# Binder replacements against ribosomal RNA large subunit methyltransferase H

The target was ribosomal RNA large subunit methyltransferase H from Clostridia.

Target sequence: MQVNLITIGSLKADYIQRGSDEFSKRLSRYTDLEIIEIKAEKLRSNLSDAEKDKIKKQEAERILKKMSNTAYSIALDYQGKHMTSKGLAKSINNLQLQGYSELDFIIGGTLGLHSQVKDAADHVLSLSNMTFTHEMARLILLEQIYRAFKILNGEEYHR

Starting minibinder sequence: GDNEPEDSPDFKTFVGQMAAYLKSRYKEYGFSKEFKEYKKKFKKVKTAKETYQVYEEAFEKFEELAEEQAKAAAQ

Structure prediction before any mutation:
Amino acid sequence: MQVNLITIGSLKADYIQRGSDEFSKRLSRYTDLEIIEIKAEKLRSNLSDAEKDKIKKQEAERILKKMSNTAYSIALDYQGKHMTSKGLAKSINNLQLQGYSELDFIIGGTLGLHSQVKDAADHVLSLSNMTFTHEMARLILLEQIYRAFKILNGEEYHR
Amino acid sequence: GDNEPEDSPDFKTFVGQMAAYLKSRYKEYGFSKEFKEYKKKFKKVKTAKETYQVYEEAFEKFEELAEEQAKAAAQ
Repeated sequence: MQVNLITIGSLKADYIQRGSDEFSKRLSRYTDLEIIEIKAEKLRSNLSDAEKDKIKKQEAERILKKMSNTAYSIALDYQGKHMTSKGLAKSINNLQLQGYSELDFIIGGTLGLHSQVKDAADHVLSLSNMTFTHEMARLILLEQIYRAFKILNGEEYHR
Repeated sequence: GDNEPEDSPDFKTFVGQMAAYLKSRYKEYGFSKEFKEYKKKFKKVKTAKETYQVYEEAFEKFEELAEEQAKAAAQ
């Protein structure tokens, strides 16, 4: 199965980049991972709501161009539905049984995702009821995806 | 991993968010008491390497606890 991580911006902190690389390496044992970084818009202080919406919309248009028409898409939003590691593993297993060969995971920039992306996604996922920085959300998501595939491969072994 | 001490506000925020994430995972399964040991360990880390080591240790313990809970529920 192909896993695409579509993300706005890049990792700045060296210690977060190294954690991301480690979980990506572990995940590569179970799936093909591609990370698609889209350049973030520069943010000034004192942005109006209208300016924030324009920036989110610009980022959304770039995200939508990167989303696969045949992939199952999961947008990350703190207001989305929470899911356990076992729940995510079960969902991925069911998608494989339904014939999906690609998953798109989508992380917005600092301002979050425009509604266009969330409306286009097949599911809106929350990692926690807490708000994380973009860099932390990406790191945690990679860890969660890794854990889900590890659970999946353990369950298949038992069968 | 990077063994050099980190003392920036951004690093402290990173450690705090790692700990908070794990705390929420432990709490979801009723393991808040078991997380207290790792809360203390996260307060003592000074490097990224130490932070990831504590994270990995705590997450492995969480999986052990969740597995034992699932076995007990199946009986």

All structures, and all judgments of whether binding rose, fell or held, were computed rather than measured.

## Design 1

The starting binder, serving as the first reference, received p.Asp2Ser, p.Gln17Asn and p.Tyr21Val. Its loop residue Asp2 had formed a salt bridge with target Arg18. In helix 1, Gln17 had rested against target Met136, and Tyr21 against target Phe132 and Ile140.

Together, the replacements were predicted to hurt binding and were dropped. Asn17 and Val21 kept the same partners, but Ser2 only grazed target Arg18. The lost charge pair or the smaller helix side chains could have been responsible.

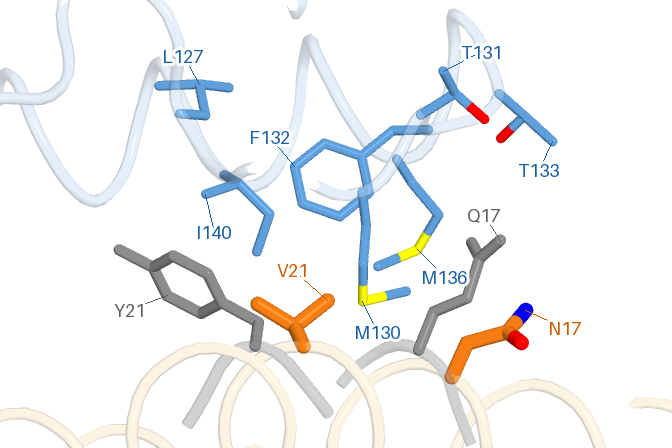
Replacements p.Tyr21Val and p.Gln17Asn, with old side chains in gray, new ones in orange, and target residues including Phe132, Met136 and Ile140 in blue. Each close-up shows one of several predicted models, with close polar atoms joined by dashes; the text counts only contacts that most of the models share.

## Design 2

A single replacement, p.Glu60Asp, shortened an acidic side chain in binder helix 3 that had made no steady contact with the target.

The predicted call was greatly enhanced binding, and this design became the reference. Asp60 formed a salt bridge with target Arg147, while binder Tyr29 and Glu56 gained contacts with target Thr84 and Phe23, respectively. Since the charge was unchanged, the shorter side chain probably held its carboxylate in a better position to meet the arginine.

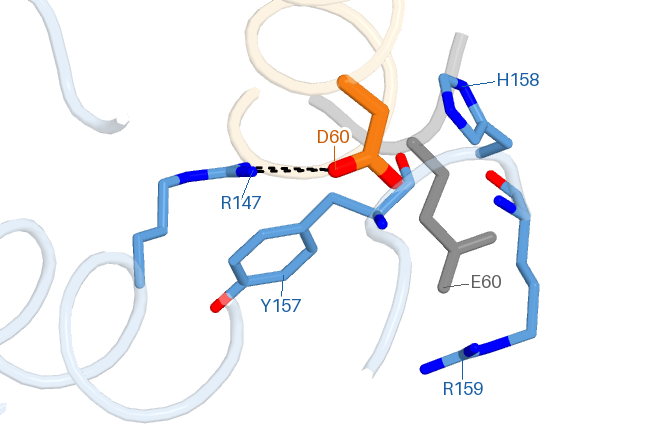
Replacement p.Glu60Asp beside target Arg147, Tyr157, His158 and Arg159.

## Design 3

This design combined p.Met18Leu in helix 1 with p.Phe59Thr in helix 3. Binder Met18 had touched target Met136 and Leu139, and Phe59 had lain against target Gln144 and Arg147.

With both in place, the binder was predicted to bind better, and both were carried forward. Leu18 met target Met136 and Ile140, Thr59 retained target Arg147, and binder Glu28 gained hydrogen bonds to target Asn129. Leucine may have fitted the hydrophobic patch better, or threonine its polar surroundings; neither was tested alone.

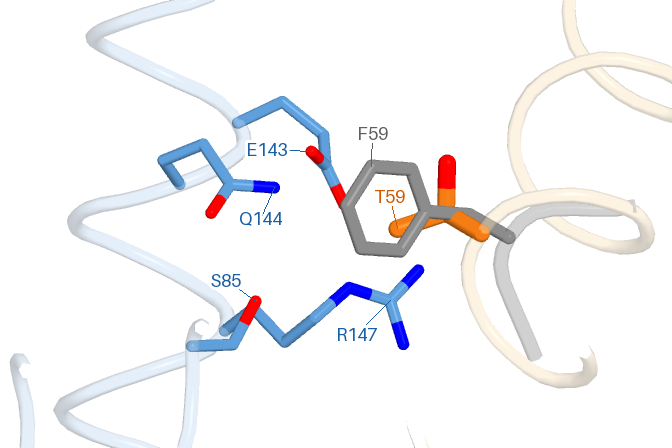
Replacement p.Phe59Thr beside target Glu143, Gln144 and Arg147.

## Design 4

Helix 3 received p.Glu56Ala, p.Thr59Arg and p.Glu67Asp. Binder Glu56 had touched target Phe23, paired with target Arg26 and made a backbone hydrogen bond to target Arg147. Thr59 had also contacted that Arg147, and Glu67 had paired with target Lys86.

For this combination, predicted binding was much lower, so the reference stood. Ala56 had no steady partner, whereas Asp67 kept its salt bridge. Arg59 paired with target Glu143 but approached the positive target Arg147. Both that repulsion and the loss of Glu56 plausibly contributed.

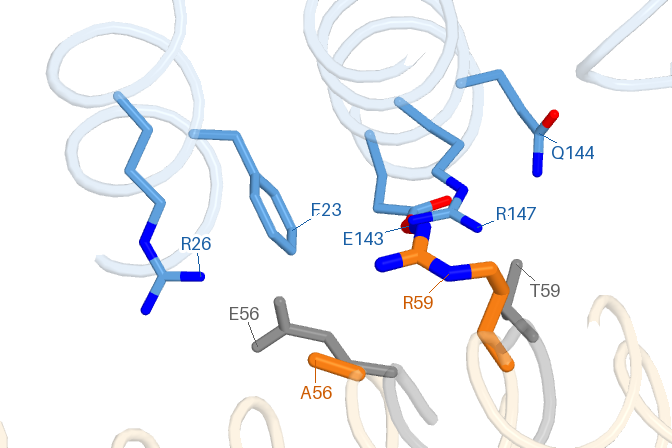
Replacements p.Thr59Arg and p.Glu56Ala with target Phe23, Arg26, Glu143 and Arg147.

## Design 5

The replacement p.Asp60Tyr put an aromatic ring where the binder's aspartate had formed a salt bridge with target Arg147.

It hurt predicted binding and was not kept. Tyr60 merely brushed target Arg147 and Tyr157. Taken with the earlier glutamate, this suggested that the position needed both negative charge and short reach.

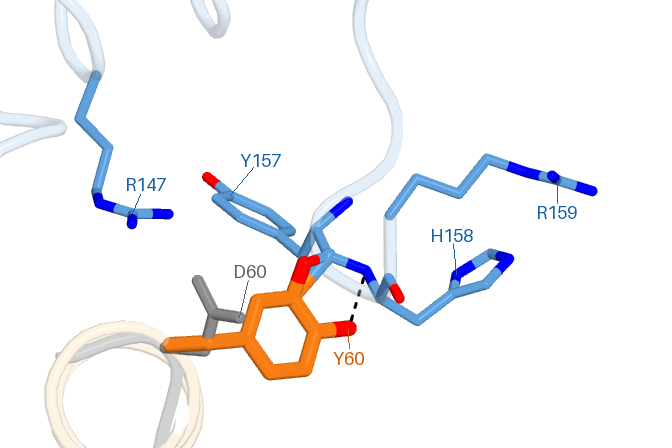
Replacement p.Asp60Tyr near target Arg147, Tyr157 and His158.

## Design 6

Here p.Phe11Ser accompanied p.Glu56Ser. Binder Phe11, in helix 1, had leaned on target Tyr15 and made a backbone hydrogen bond to it. Glu56 had engaged target Phe23, Arg26 and Arg147.

The prediction was sharply reduced binding, leaving the reference unchanged. Ser11 made no lasting contact, and Ser56 offered only a hydrogen bond to target Arg147. Small, neutral serines probably could not make up for an aromatic contact and a salt bridge.

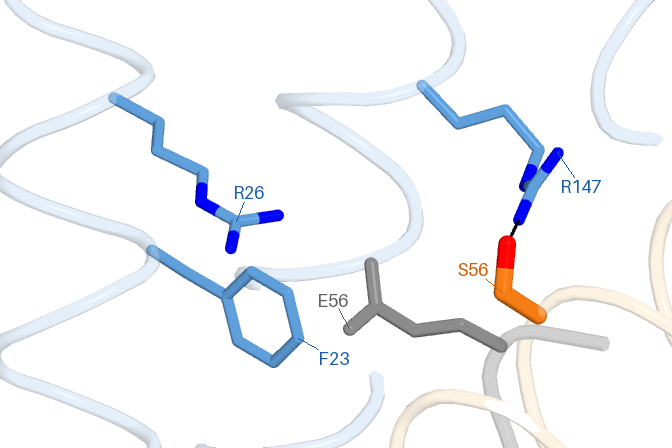
Replacement p.Glu56Ser with target Phe23, Arg26 and Arg147.

## Design 7

The replacements were p.Glu6Asp, p.Tyr52Leu and p.Thr59Arg. Binder loop residue Glu6 had paired with target Arg18. In helix 3, Tyr52 had hydrogen-bonded to the backbone of target Tyr15 and covered target Gly19, Phe23 and Leu139, while Thr59 had touched target Arg147.

With these in place, the binder was expected to bind far worse, and the design was set aside. Asp6 and Leu52 made only glancing contacts, and Arg59 again paired with target Glu143 close to target Arg147. Looser packing, the lost Glu6 salt bridge and charge repulsion were all possible causes.

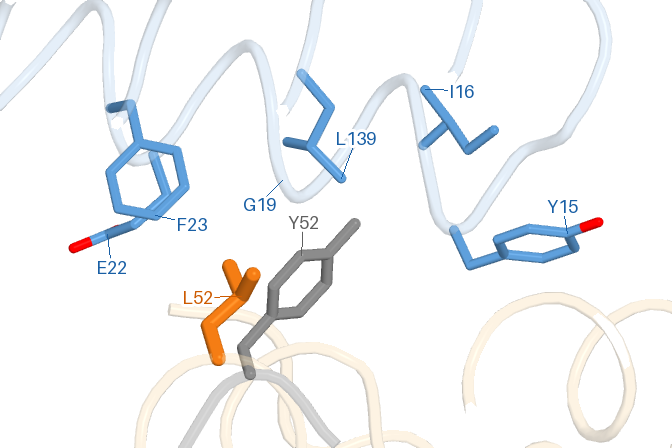
Replacement p.Tyr52Leu among target Tyr15, Gly19, Phe23 and Leu139.

## Design 8

This design carried p.Gln17Tyr, p.Glu28His and p.Thr59Tyr. Binder Gln17 and Thr59 had contacted target Met136 and Arg147, respectively. Glu28, in helix 1, had lain against target Ser128 and hydrogen-bonded to target Asn129.

For this set, computed binding was far lower, and the reference was retained. Tyr17 stayed on target Met136 and Tyr59 added a hydrogen bond to target Gln144, but His28 shifted to target His82. Losing the hydrogen bonds to the target loop may have mattered, as may the added bulk.

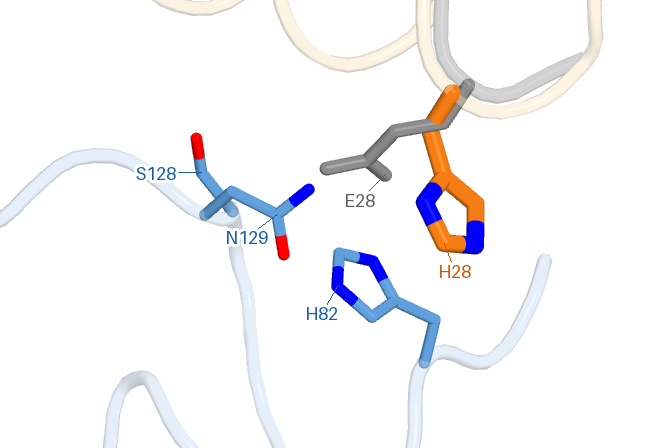
Replacement p.Glu28His near target His82, Ser128 and Asn129.

## Design 9

Next came p.Asp2Leu and p.Arg25Glu. In the reference, Asp2 had only skimmed target Arg18, while Arg25 in helix 1 had hydrogen-bonded to target Gln144 and the backbone of target Met83.

The pair was predicted to hurt binding and was discarded. Leu2 scarcely reached target Leu43 and Arg44, Glu25 bonded to target His82 instead, and binder Glu6 lost its salt bridge. A carboxylate cannot donate hydrogen bonds as arginine does, which may explain part of the decline.

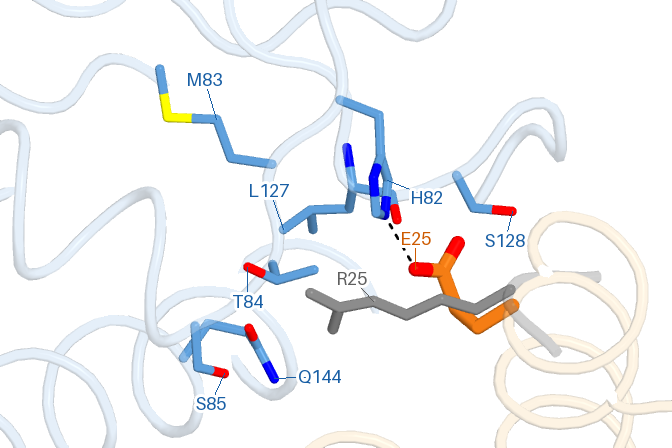
Replacement p.Arg25Glu with target His82, Met83 and Gln144.

## Design 10

The binder received p.Arg25Tyr and p.Glu56Asp. Its Arg25 had linked target Met83 and Gln144, and its Glu56 had spanned target Phe23, Arg26 and Arg147.

The predicted call was strongly reduced binding, so neither was kept. Tyr25 hydrogen-bonded to target Ser85. Asp56 preserved the salt bridge with target Arg26 but lost the other contacts. Length as well as charge may therefore have counted at position 56, although the loss of Arg25 confounded the comparison.

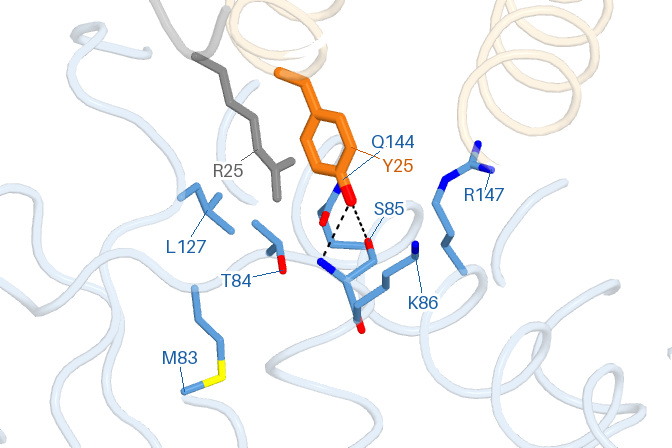
Replacement p.Arg25Tyr beside target Met83, Ser85 and Gln144.

## Design 11

This design joined p.Glu6Tyr with p.Tyr55Ala. Binder Glu6 had paired with target Arg18. Tyr55, in helix 3, had nestled against target Phe23 and Glu143, hydrogen-bonding to the latter.

With both in place, the modelled binder bound far worse, and the reference stood. Tyr6 found target Asp14 and Tyr15, but Ala55 had no stable contact. Removing a ring that served both nonpolar and polar neighbors was probably costly, possibly alongside the lost salt bridge.

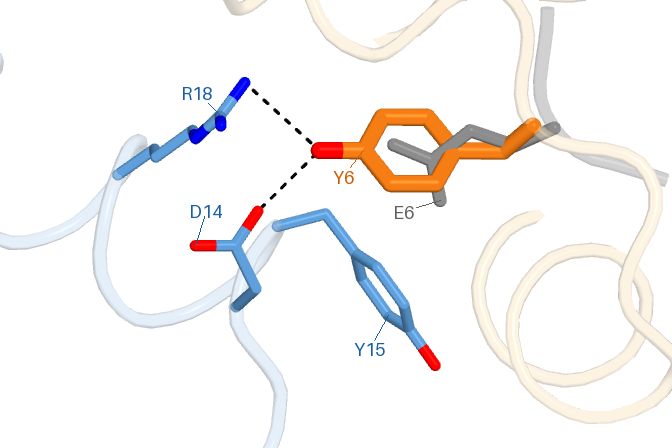
Replacement p.Glu6Tyr near target Asp14, Tyr15 and Arg18.

## Design 12

The lone replacement p.Glu67Tyr changed a binder helix 3 residue that had formed a salt bridge with target Lys86.

For this change, predicted binding was roughly steady, and the reference kept its glutamate. Tyr67 lay against target Lys86, and binder Asp2 gained a salt bridge with target Arg18. The charge pair at position 67 seemed dispensable, perhaps because these contacts compensated.

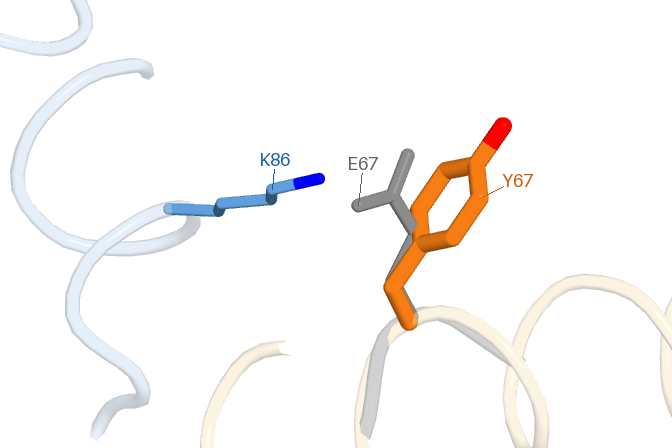
Replacement p.Glu67Tyr beside target Lys86.

## Design 13

Here p.Glu6Asp and p.Tyr52Leu were combined with p.Ala48Phe. Binder Glu6 had paired with target Arg18, and Tyr52 had contacted target Tyr15, Gly19, Phe23 and Leu139. Ala48, in helix 3, had hardly reached target Tyr15 and Arg18.

The combination helped predicted binding and became the reference. Phe48 covered target Tyr15, Arg18 and Gly19, Leu52 settled against target Glu22 and Phe23, and Asp6 hydrogen-bonded to target Tyr15. Binder Asp2 took over the pairing with target Arg18.

Design 7 differed only in having Ala48 and Arg59. A ring lying over the target's glycine may have compensated for the smaller residue at position 52, but retaining Thr59 could also explain the contrast.

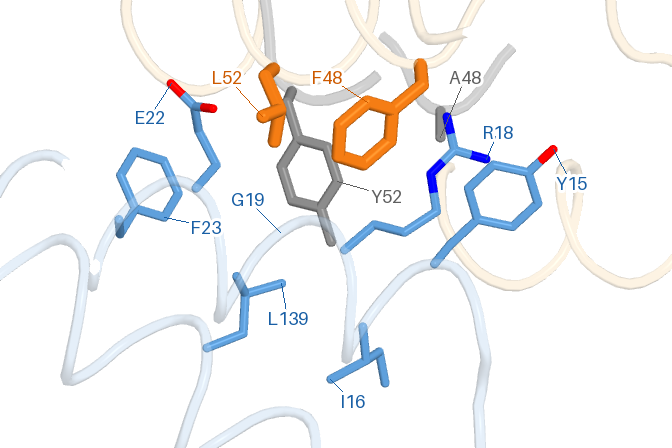
Replacements p.Tyr52Leu and p.Ala48Phe with target Tyr15, Arg18, Gly19, Glu22 and Phe23.

## Design 14

Helix 3 received p.Lys49Val and p.Thr59Met. Binder Lys49 had lacked a steady target partner, and Thr59 had touched target Arg147.

The prediction was essentially unchanged binding, and neither was adopted. Val49 remained out of contact, while Met59 rested against the same arginine. Position 59 apparently tolerated a flexible, uncharged alternative to threonine.

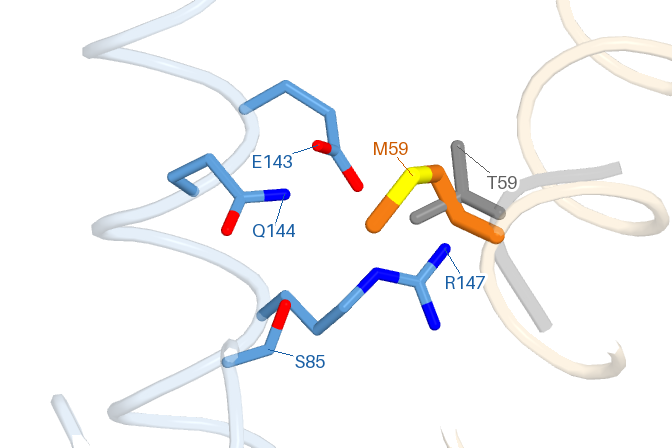
Replacement p.Thr59Met near target Glu143, Gln144 and Arg147.

## Design 15

The replacements were p.Leu18Phe, p.Asp60Glu and p.Ala66Ile. Binder Leu18 had contacted target Met136, and Ala66 in helix 3 had grazed target Thr84. Asp60 had paired with target Arg147 while touching target Tyr157 and His158.

With these in place, the binder was predicted to bind worse, so the reference stayed. Phe18 added target Leu139, and Ile66 pressed against target Thr84. Glu60 kept the salt bridge but lost its other partners. This fitted the preference for aspartate in design 2, without isolating it.

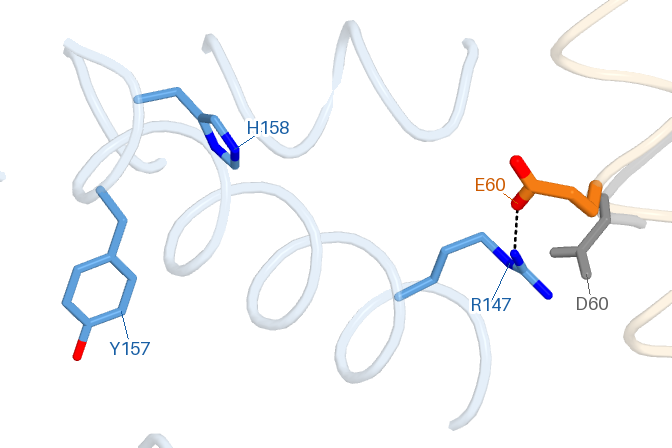
Replacement p.Asp60Glu with target Arg147, Tyr157 and His158.

## Design 16

This design paired p.Tyr29Val with p.Thr59Trp. Binder Tyr29, in helix 1, had rested on target Thr84, and Thr59 on target Arg147.

For the pair, modelled binding was lower, and both were dropped. Val29 lost contact, while Trp59 hydrogen-bonded to target Glu143 and touched target Gln144 and Arg147. Binder Arg25 and Glu56 also lost interactions, so the large ring may have disturbed its surroundings, or the missing tyrosine may have mattered more.

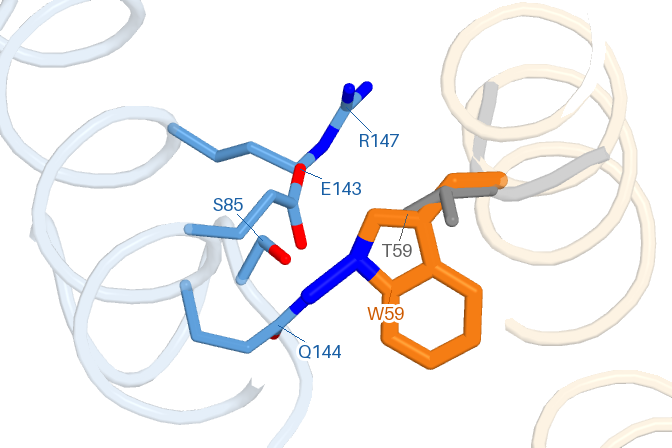
Replacement p.Thr59Trp among target Ser85, Glu143, Gln144 and Arg147.

## Design 17

The binder received p.Glu28Asp and p.Glu56Ala. Its Glu28 had hydrogen-bonded to target Ser128 and Asn129, and its Glu56 had engaged target Phe23, Arg26, Arg147 and Tyr157.

The predicted call was greatly reduced binding, and the reference held. Asp28 only brushed target Asn129, and Ala56 touched only target Tyr157. Shorter reach at both sites, with the loss of a salt bridge, was the likely cause.

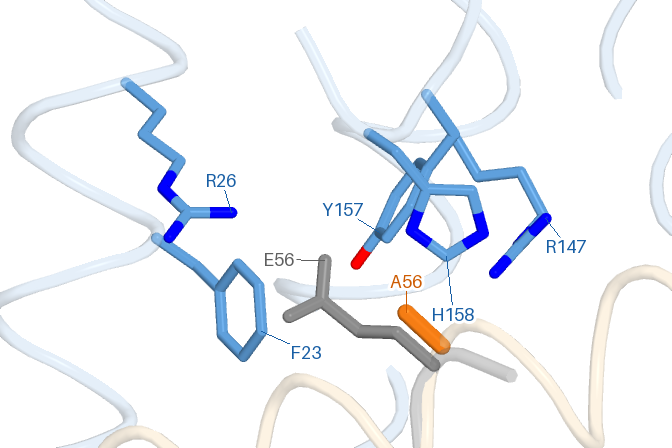
Replacement p.Glu56Ala with target Phe23, Arg26, Arg147 and Tyr157.

## What the predictions favored

Design 13 was the best overall, with predicted binding far better than that of the start. It carried p.Glu6Asp, p.Met18Leu, p.Ala48Phe, p.Tyr52Leu, p.Phe59Thr and p.Glu60Asp.

Final sequence: GDNEPDDSPDFKTFVGQLAAYLKSRYKEYGFSKEFKEYKKKFKKVKTFKETLQVYEEATDKFEELAEEQAKAAAQ

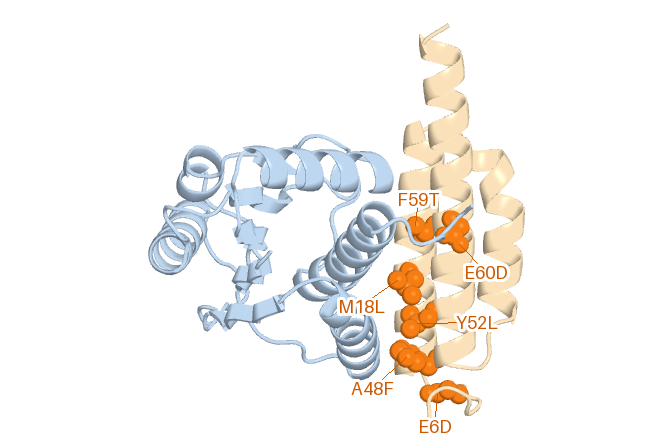
The whole final complex, with the target in pale blue, the binder in pale orange and side chains that differ from the start as orange spheres.

The predictions favored acids of suitable length opposite the target's arginines: binder Asp60 at target Arg147, and binder Glu56 at target Arg26. Asp60 had the clearest support, from single replacements, whereas Glu56 was only changed in combinations.

They also favored nonpolar cover for the target's helices. Binder Phe11, Phe14 and Phe48 surrounded target Tyr15, binder Leu52 and Tyr55 met target Phe23, and binder Leu18 and Tyr21 covered target Met136 and Ile140. The target's loops appeared to suit long polar side chains, with binder Arg25 reaching target Met83 and binder Glu28 reaching target Ser128 and Asn129.

Binder positions 49 and 67 tolerated the replacements tried, and position 59 accepted threonine or methionine. The changes to avoid, judged mostly from combined replacements, were arginine or an aromatic ring at position 59, small residues in place of Phe11, Tyr21 or Tyr55, shortening Glu28 or Glu56, and lengthening Asp60.